Designing a minibinder against a bacterial antibiotic biosynthesis monooxygenase

The binder covered a surface of this bacterial antibiotic biosynthesis monooxygenase where a helical stretch, bearing charged side chains and histidines, ran into a loop with a phenylalanine set among prolines and glutamates. An arginine from near the target's N terminus lay alongside. Every structure and every effect on binding described here was predicted by computation, not measured.

Target sequence: MITEAVMLQVRPGMEKKYEEVFREASPLIASMKGYKGHELQRCLEVKGKYLLLVQWEQLEDHTDGFRQSSEYGKWKELLHHFYEPFPEVEHFEQVNLEKGKPVYGS

Starting binder, 79 residues: GSPEFERLAERKAREMVRRYREELRRHARRPQRFVRAVHRLMRENFEEYDHREIYRIAEAVVREAAREGLVPPDFEWYI

Here is the predicted structure of the unmutated complex.
């Protein structure tokens, strides 16, 4: 399970339109192999700044699968012109935060 | 865009790769930094165009840079 994370800055004044267009674009990414979910979050401190999180089964589902799809072509056409500066994407895997088992007092 | 605009974007892209080759080369090992720099430079050079047109010119620059060997033909880390 891999999380794609992107900090996005949308051009001033385009925030409502961006969110509307993003809703229209959501089915494109949601149709992809290995897609597990996504969410778009507004930054409360900076107007027009967003966090996009996408869950993928594996890294290649995003970097190869989605990126080479016709759906990605439509996604780019709908969304990429809103961003200034052009964003950088990062990928994360979960760190296990459960406490380790007790060392045997055995 | 139209086929005519795509041909225009390709002409602009060849000019821009030629003009900014050294600056673009500095980012060639960092694909997302390269693409960001391209988009910034095209916004600076083509203020008379709308945002979608500038985006398409910037995409043409990335393709032209790949064709000329400044970056690998398959490097894309777009959202």
């Amino acid at each position: 399970m891999i999380t794609e994370a992107v900090m996005l800055q949308v051009r001033p004044g385009m925030e409502k339109k961006y969110e509307e267009v993003f809703r229209e674009a959501s089915p494109l990414i949601a149709s992809m192999k290995g897609y597990k979910g996504h969410e778009l979050q507004r930054c409360l401190e900076v107007k027009g700044k967003y966090l996009l999180l996408v869950q993928w089964e594996q890294l290649e589902d995003h970097t190869d699968g989605f990126r080479q799809s016709s759906e990605y072509g439509k996604w780019k056409e709908l969304l990429h012109h809103f961003y200034e500066p052009f964003p950088e994407v990062e990928h994360f895997e979960q760190v296990n935060l459960e406490k380790g088992k007790p060392v045997y007092g055995s | 865009g139209s086929p005519e605009f795509e041909r225009l974007a390709e002409r602009k892209a060849r000019e821009m790769v030629r003009r900014y080759r050294e600056e673009l080369r500095r980012h060639a090992r960092r694909p997302q930094r390269f693409v960001r720099a391209v988009h910034r430079l095209m916004r600076e050079n083509f203020e008379e165009y709308d945002h979608r047109e500038i985006y398409r010119i910037a995409e043409a620059v990335v393709r032209e840079a790949a064709r000329e060997g400044l970056v690998p033909p398959d490097f894309e880390w777009y959202i």

Target residues are labelled as such throughout, and all others belong to the binder. In the starting model, binder helix 2 lay along the loop: Gln32 hydrogen-bonded to the backbone of target Val89, Arg33 and Arg36 paired with target Glu88, and Val35 and His39 rested on target Phe86. From helix 3, Tyr55 met target His80, His81 and Phe86, while Arg56 and Glu59 formed salt bridges with target Glu77 and Lys76, respectively. Each design was made from the running best and compared with it.

1. Arg43Glu/Trp77Phe was predicted to improve binding and replaced the starting design as the running best. On helix 2, Arg43 had paired with target Glu84; Glu43 stayed against that residue but formed its salt bridge with target Arg11. On helix 4, Trp77 had only grazed target Thr63 and Arg67, and Phe77 sat just as lightly against target Arg67 and Tyr72. The new charge pair was a plausible source of the gain, though the substitutions were not tested separately.

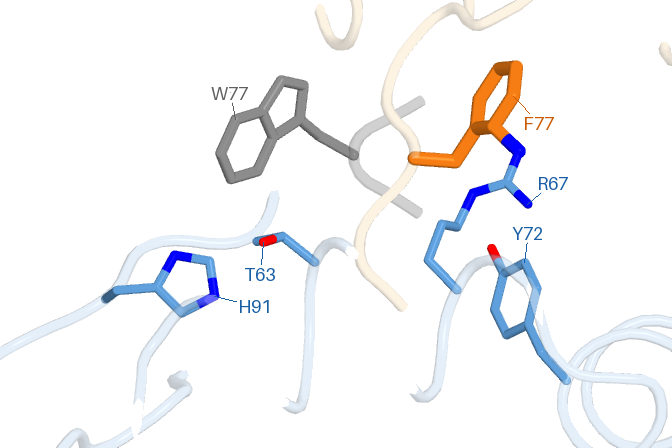
Trp77Phe near target Thr63, Arg67, Tyr72 and His91, with the old side chain gray, the new one orange and target residues blue. Throughout, dashed lines are the polar contacts of just the one model drawn; the discussion ignores those that don't recur across predictions.

2. Gln32Arg/Arg36Glu was computed to be highly unfavorable. The binder could no longer be placed reliably, so there were no new contacts to read. Gln32 had held the backbone of target Val89, and Arg36 had bonded to target Glu88 and the backbone of target Phe86. A glutamate facing that acidic loop would probably be repelled.

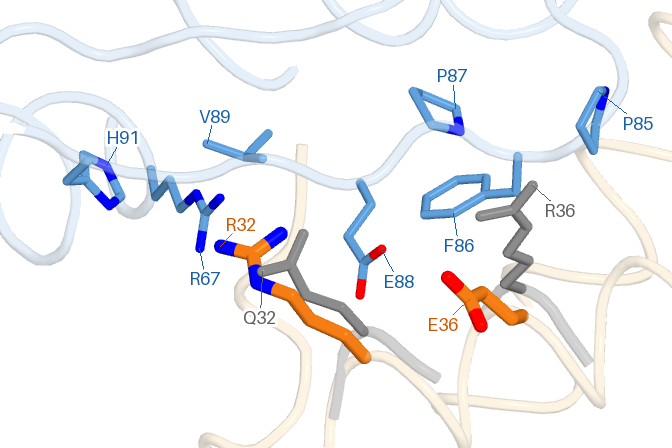
Gln32Arg/Arg36Glu beside the target loop from Pro85 to Val89.

3. Gln32Arg/Phe77Asn was predicted to impair binding severely. Arg32 kept the hydrogen bond to the backbone of target Val89 but lost glutamine's close fit against that residue. Asn77, like the phenylalanine, made only glancing contact, while neighboring Tyr78 came away from target His62 and Thr63. Looser packing in both regions may have contributed.

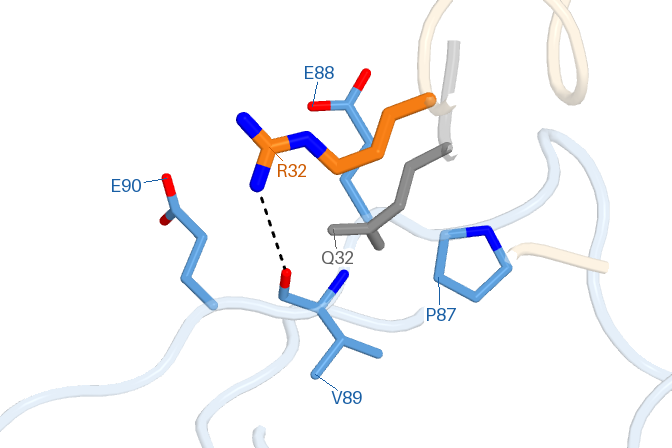
Gln32Arg with target Pro87, Glu88, Val89 and Glu90.

4. For Glu43Arg/Glu76Arg, the computed effect was unfavorable. Restoring Arg43 exchanged the salt bridge to target Arg11 for one to target Glu84 and added a hydrogen bond to the backbone of target Tyr83. On helix 4, where Glu76 had hardly reached the target, Arg76 paired with target Asp64. These new polar contacts apparently did not make up for what was lost, which included the hold of His51 on target Met14 and His81.

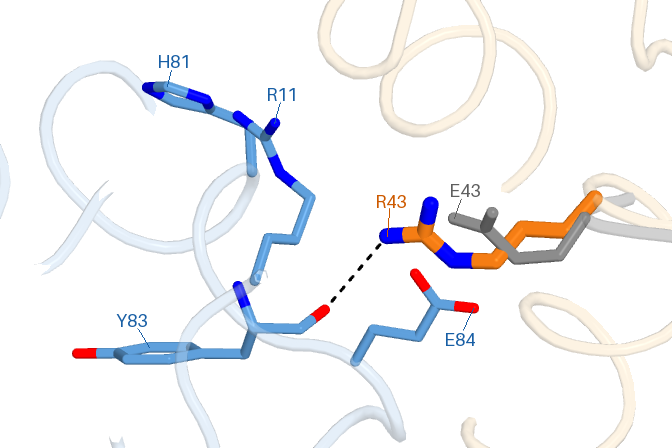
Glu43Arg among target Arg11, His81, Tyr83 and Glu84.

5. Glu43His/Tyr78Thr was predicted to impair binding. His43 still lay against target Glu84 but lacked the negative charge to pair with target Arg11. The ring of Tyr78, on helix 4, had nestled among target His62, Thr63, Val89 and His91, whereas the small threonine leaned on target Arg67 instead. Either loss could have mattered.

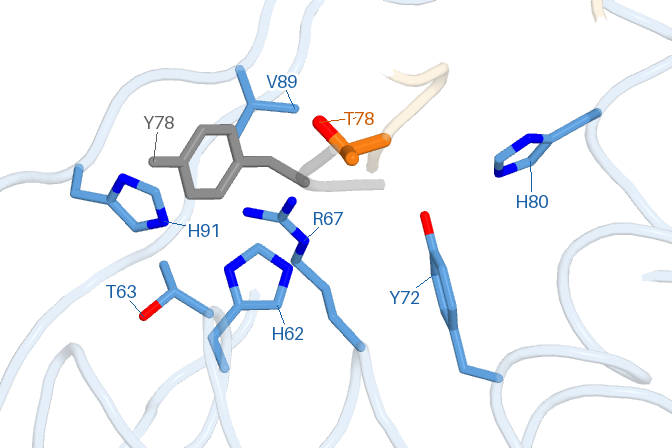
Tyr78Thr with target His62, Thr63, Arg67, Val89 and His91.

6. Arg36Asn/Arg56Tyr was computed to be unfavorable. Asn36 preserved the hydrogen bond to the backbone of target Phe86 but not the salt bridge to target Glu88. Tyr56 found no lasting partner where Arg56 had paired with target Glu77. Removing positive charge opposite these carboxylates was the likely cost.

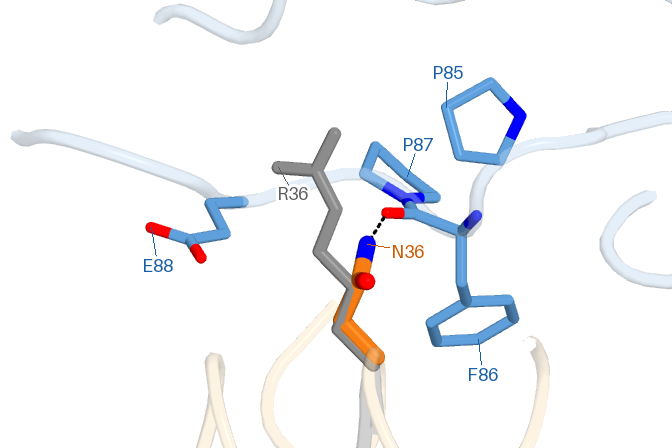
Arg36Asn beside target Pro85, Phe86, Pro87 and Glu88.

7. With Gln32Phe/Glu43His, predicted binding was greatly impaired, and no dependable model of the complex emerged. A phenylalanine side chain could not have supplied glutamine's hydrogen bond to target Val89, nor histidine the charge that attracted target Arg11, but this was an inference from chemistry alone.

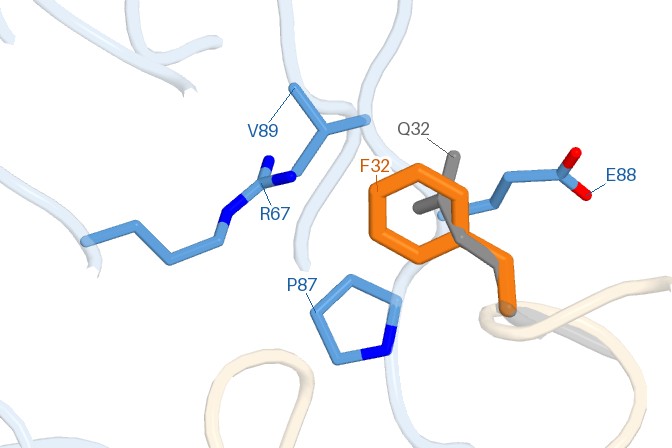
Gln32Phe near target Arg67, Pro87, Glu88 and Val89.

8. Phe75Tyr/Phe77Trp left predicted binding essentially unchanged and was not carried forward. On helix 4, Tyr75 brushed target Arg67 just as Phe75 had, while Trp77 settled against it more fully than Phe77. This edge of the interface seemed to tolerate an exchange of one aromatic ring for another.

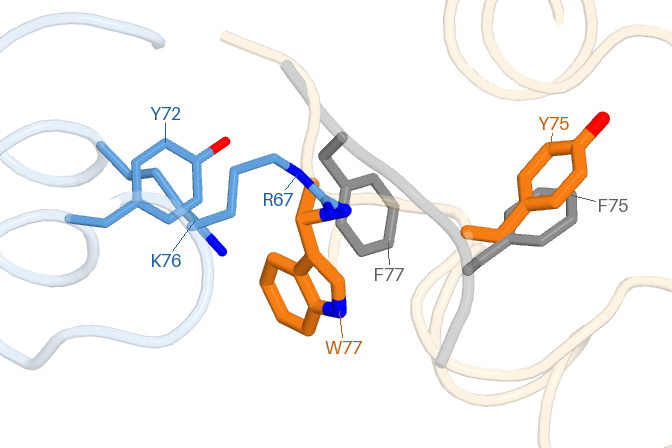
Phe75Tyr/Phe77Trp with target Arg67, Tyr72 and Lys76.

9. Gln32Arg/Phe77Arg was computed to be strongly unfavorable. Arg32 retained the hydrogen bond to the loop backbone but no longer lay snugly against target Glu88 and Val89. Arg77 engaged target Arg67, Gln68 and Tyr72 more closely than phenylalanine had, yet Tyr78 and Ile79 lost packing nearby. Every design containing Arg32 had fared very poorly, which cast suspicion on it without isolating it.

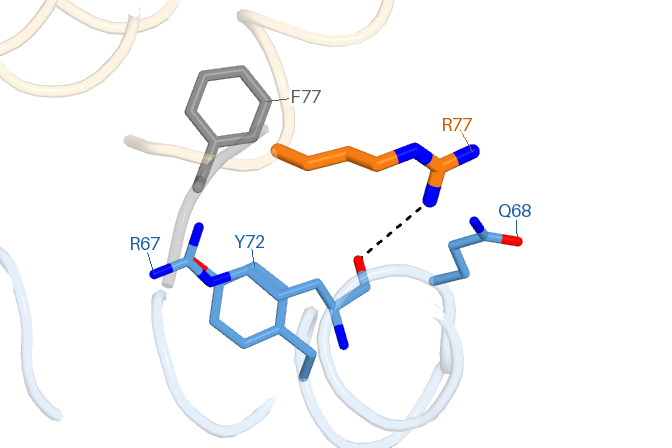
Phe77Arg near target Arg67, Gln68 and Tyr72, with the old binder superimposed on the new pose.

10. Arg33Lys/His51Pro was computed to be favorable, and both substitutions joined Glu43 and Phe77 in the running best. Lys33 kept the salt bridge to target Glu88 and also rested against that side chain. On helix 3, Pro51 stayed against target Arg11 but gave up histidine's contacts with target Met14 and His81. Elsewhere, Tyr55 regained a hydrogen bond to target His80 that design 1 had lost, and Phe77 met target Gln68. Proline often suits the start of a helix and may have steadied this one, but the contacts alone did not explain the gain.

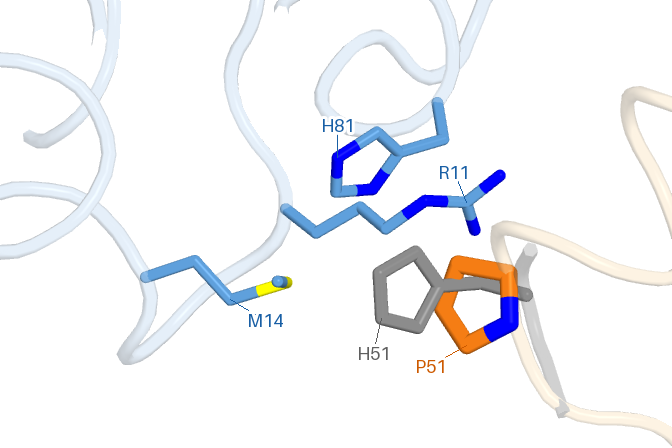
His51Pro beside target Arg11, Met14 and His81.

11. Glu43Arg/Glu59Asp was predicted to impair binding sharply relative to the new running best. Arg43 again paired with target Glu84 in place of target Arg11, while the shorter Asp59 still reached target Lys76. This fitted a preference for glutamate at position 43, although such modest contact changes did not account for the size of the drop.

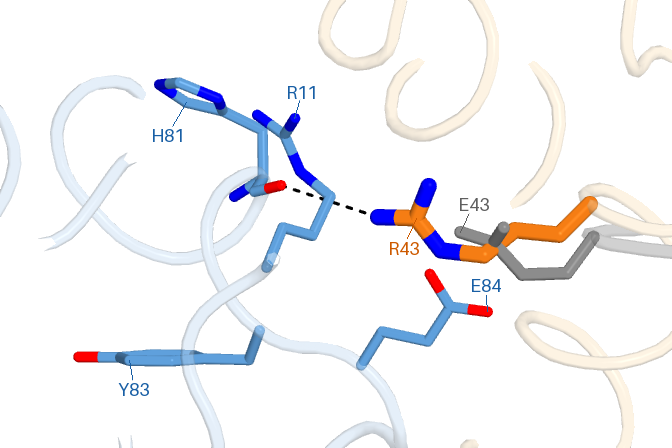
Glu43Arg with target Arg11, His81, Tyr83 and Glu84.

12. The computed effect of His39Trp/Arg52Thr was very unfavorable. His39 had lain against target Glu84 and Phe86; the larger tryptophan spread across target His81, Pro85 and Phe86 and bonded to the backbone of target Tyr83. Tyr55 lost contact with target Phe86, perhaps through crowding. On helix 3, Thr52 scarcely reached target His81, against which Arg52 had rested, and lacked arginine's hydrogen bond to the backbone of target Glu77.

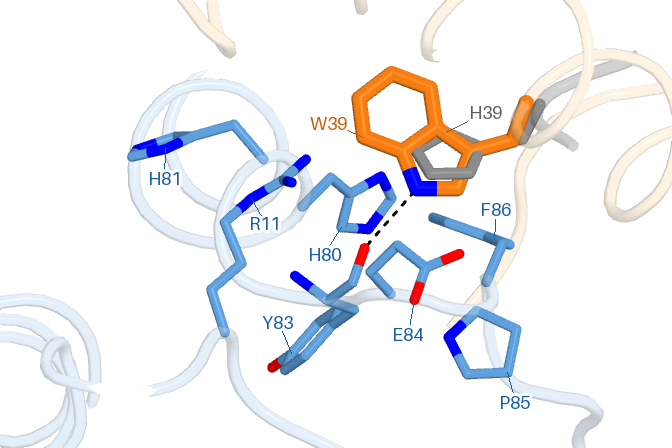
His39Trp among target His81, Tyr83, Glu84, Pro85 and Phe86.

13. Ala66Val/Phe77Arg was predicted to impair binding. Position 66, on helix 3, had no persistent target contact with either side chain, so any effect there was presumably indirect. Arg77 gained a salt bridge to target Asp64, but it lost phenylalanine's contact with target Gln68, and the backbone hydrogen bond shifted from target Tyr72 to target Arg67. Ile79 also left target Phe86, suggesting a less suitable seating of the binder's C terminus.

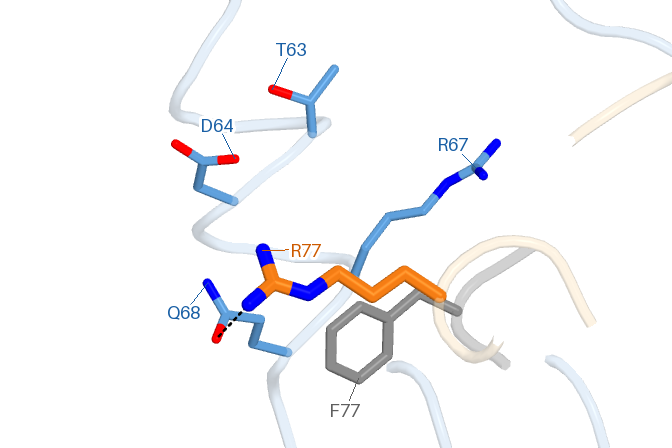
Phe77Arg near target Thr63, Asp64, Arg67 and Gln68.

14. His39Arg/Ile79Lys was computed to be highly unfavorable, and the binder's position became uncertain. His39 and the terminal Ile79 had both touched target Phe86. Flexible, charged side chains may have been poor replacements around that hydrophobic ring.

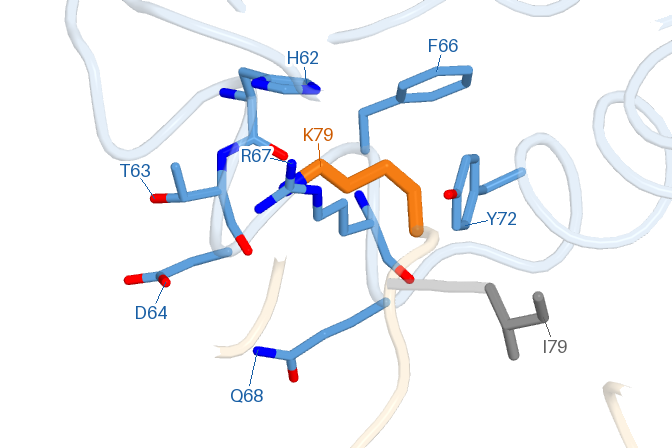
Ile79Lys superimposed on the earlier design's pose, near target His62, Phe66, Arg67 and Tyr72.

15. His39Val/Tyr55Gln was predicted to impair binding greatly, leaving no trustworthy arrangement of the two proteins. The substitutions removed both residues' rings from around target Phe86, along with tyrosine's contacts to target His80 and His81. The center of the interface had probably lost too much aromatic surface.

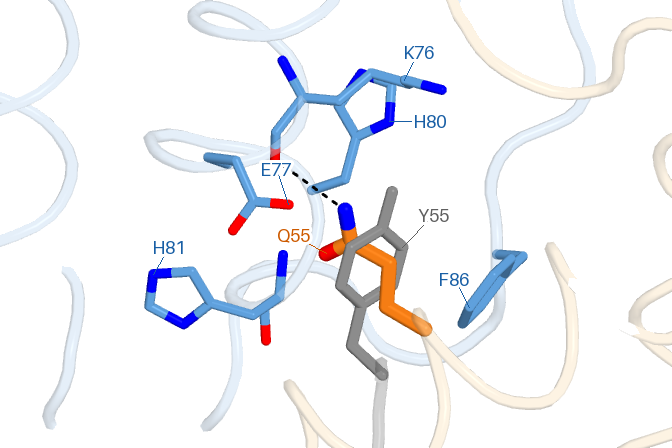
Tyr55Gln with target Lys76, Glu77, His80, His81 and Phe86.

16. For Glu47Pro/Ile79Ser, the prediction was unfavorable. Neither residue at position 47 held on to the target, though proline could have altered the binder loop in which it sat. Ser79 made a backbone hydrogen bond with target His80 but lost isoleucine's contact with target Phe86, in keeping with a preference for a nonpolar side chain there.

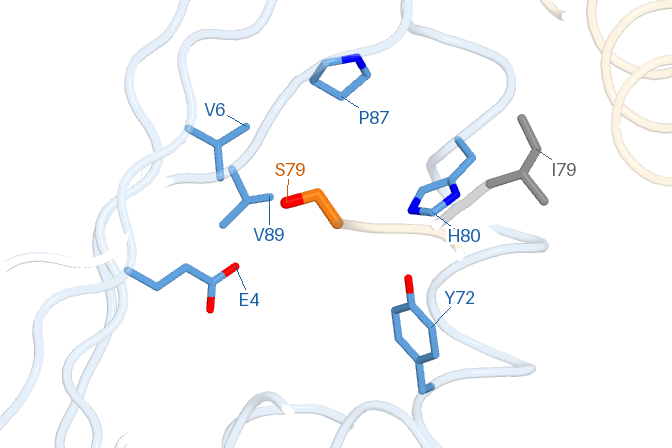
Ile79Ser near target Val6, Tyr72, His80, Pro87 and Val89, with the old binder superimposed on the new pose.

17. Lys33Gln/Arg36Ala was predicted to impair binding. Both original residues had formed salt bridges with target Glu88, and their neutral replacements only skimmed it. The hydrogen bond from Arg36 to the backbone of target Phe86 also disappeared, and Tyr55 and Ile79 drew away from that ring. As in design 6, the acidic loop appeared to favor positive partners.

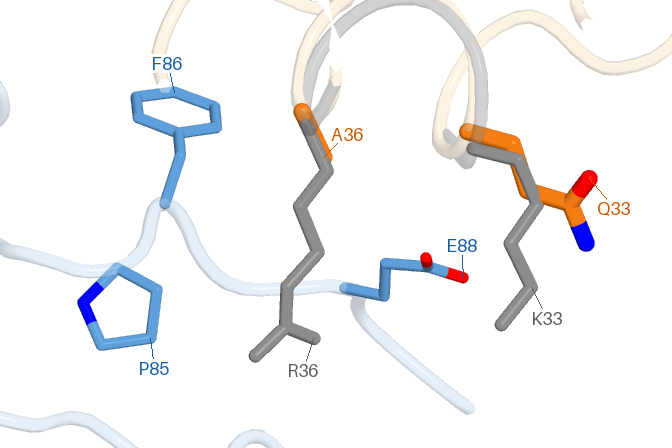
Lys33Gln/Arg36Ala beside target Pro85, Phe86 and Glu88.

18. Val35Ala/Glu59Asn was computed to be unfavorable. Ala35 still touched target Phe86, though with less nonpolar surface to offer than valine, and the neutral Asn59 lost the salt bridge to target Lys76. Thinner packing, the missing charge pair or both could have been responsible.

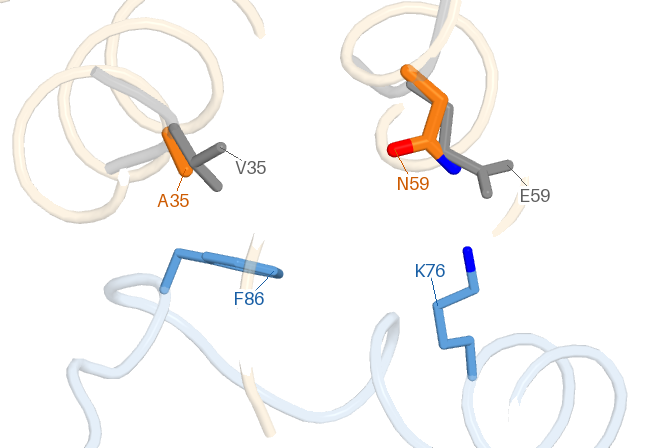
Val35Ala/Glu59Asn with target Lys76 and Phe86.

19. With Glu43Trp/Pro51Tyr, predicted binding was impaired. Trp43 remained against target Glu84 and Tyr51 against target Arg11, so the larger rings found no new partners. The clearest loss was the salt bridge from Glu43 to target Arg11, though removing proline's backbone restraint may also have counted.

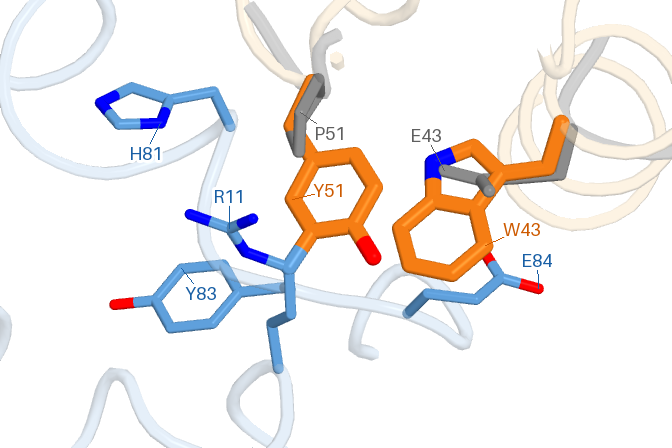
Glu43Trp/Pro51Tyr among target Arg11, His81, Tyr83 and Glu84.

The best overall was design 10, which carried Arg33Lys/Arg43Glu/His51Pro/Trp77Phe relative to the start. It was predicted to bind far better than the starting design, and its interface was modelled with confidence.

Final binder: GSPEFERLAERKAREMVRRYREELRRHARRPQKFVRAVHRLMEENFEEYDPREIYRIAEAVVREAAREGLVPPDFEFYI

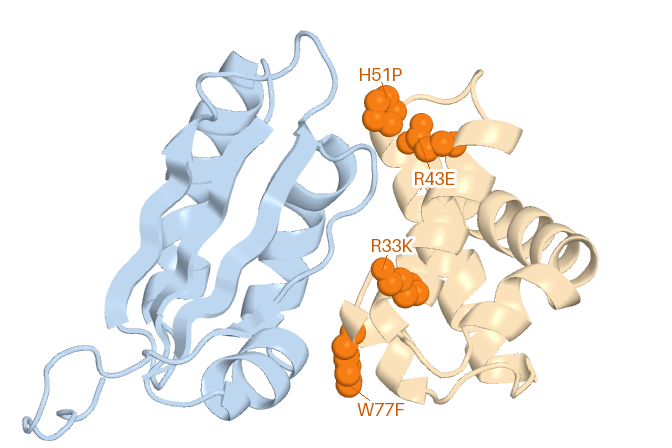
The whole final complex, with the target pale blue, the binder pale orange and the side chains that differ from the start as orange spheres.

Because substitutions always came in pairs, the preferences at single positions remained inferences. Along helix 2, the predictions favored glutamine at 32, both hydrogen-bonded and fitted closely to target Val89, and positive side chains at 33 and 36 facing target Glu88. At 43 they favored glutamate, paired with target Arg11, over arginine, histidine or tryptophan. Around target Phe86 they favored a nonpolar and aromatic cluster of Val35, His39, Tyr55 and Ile79, with the tyrosine also bonded to target His80. On helix 3, the favored pattern was proline at 51, arginines at 52 and 56 toward target Glu77, and glutamate at 59 opposite target Lys76. Position 77 did best with an aromatic ring.

The predictions argued most consistently against arginine or phenylalanine at 32, against removing the matched charges, and against shrinking, crowding or adding charge to the cluster around target Phe86. They gave no support to seeking new salt bridges from helix 4 at the expense of existing contacts.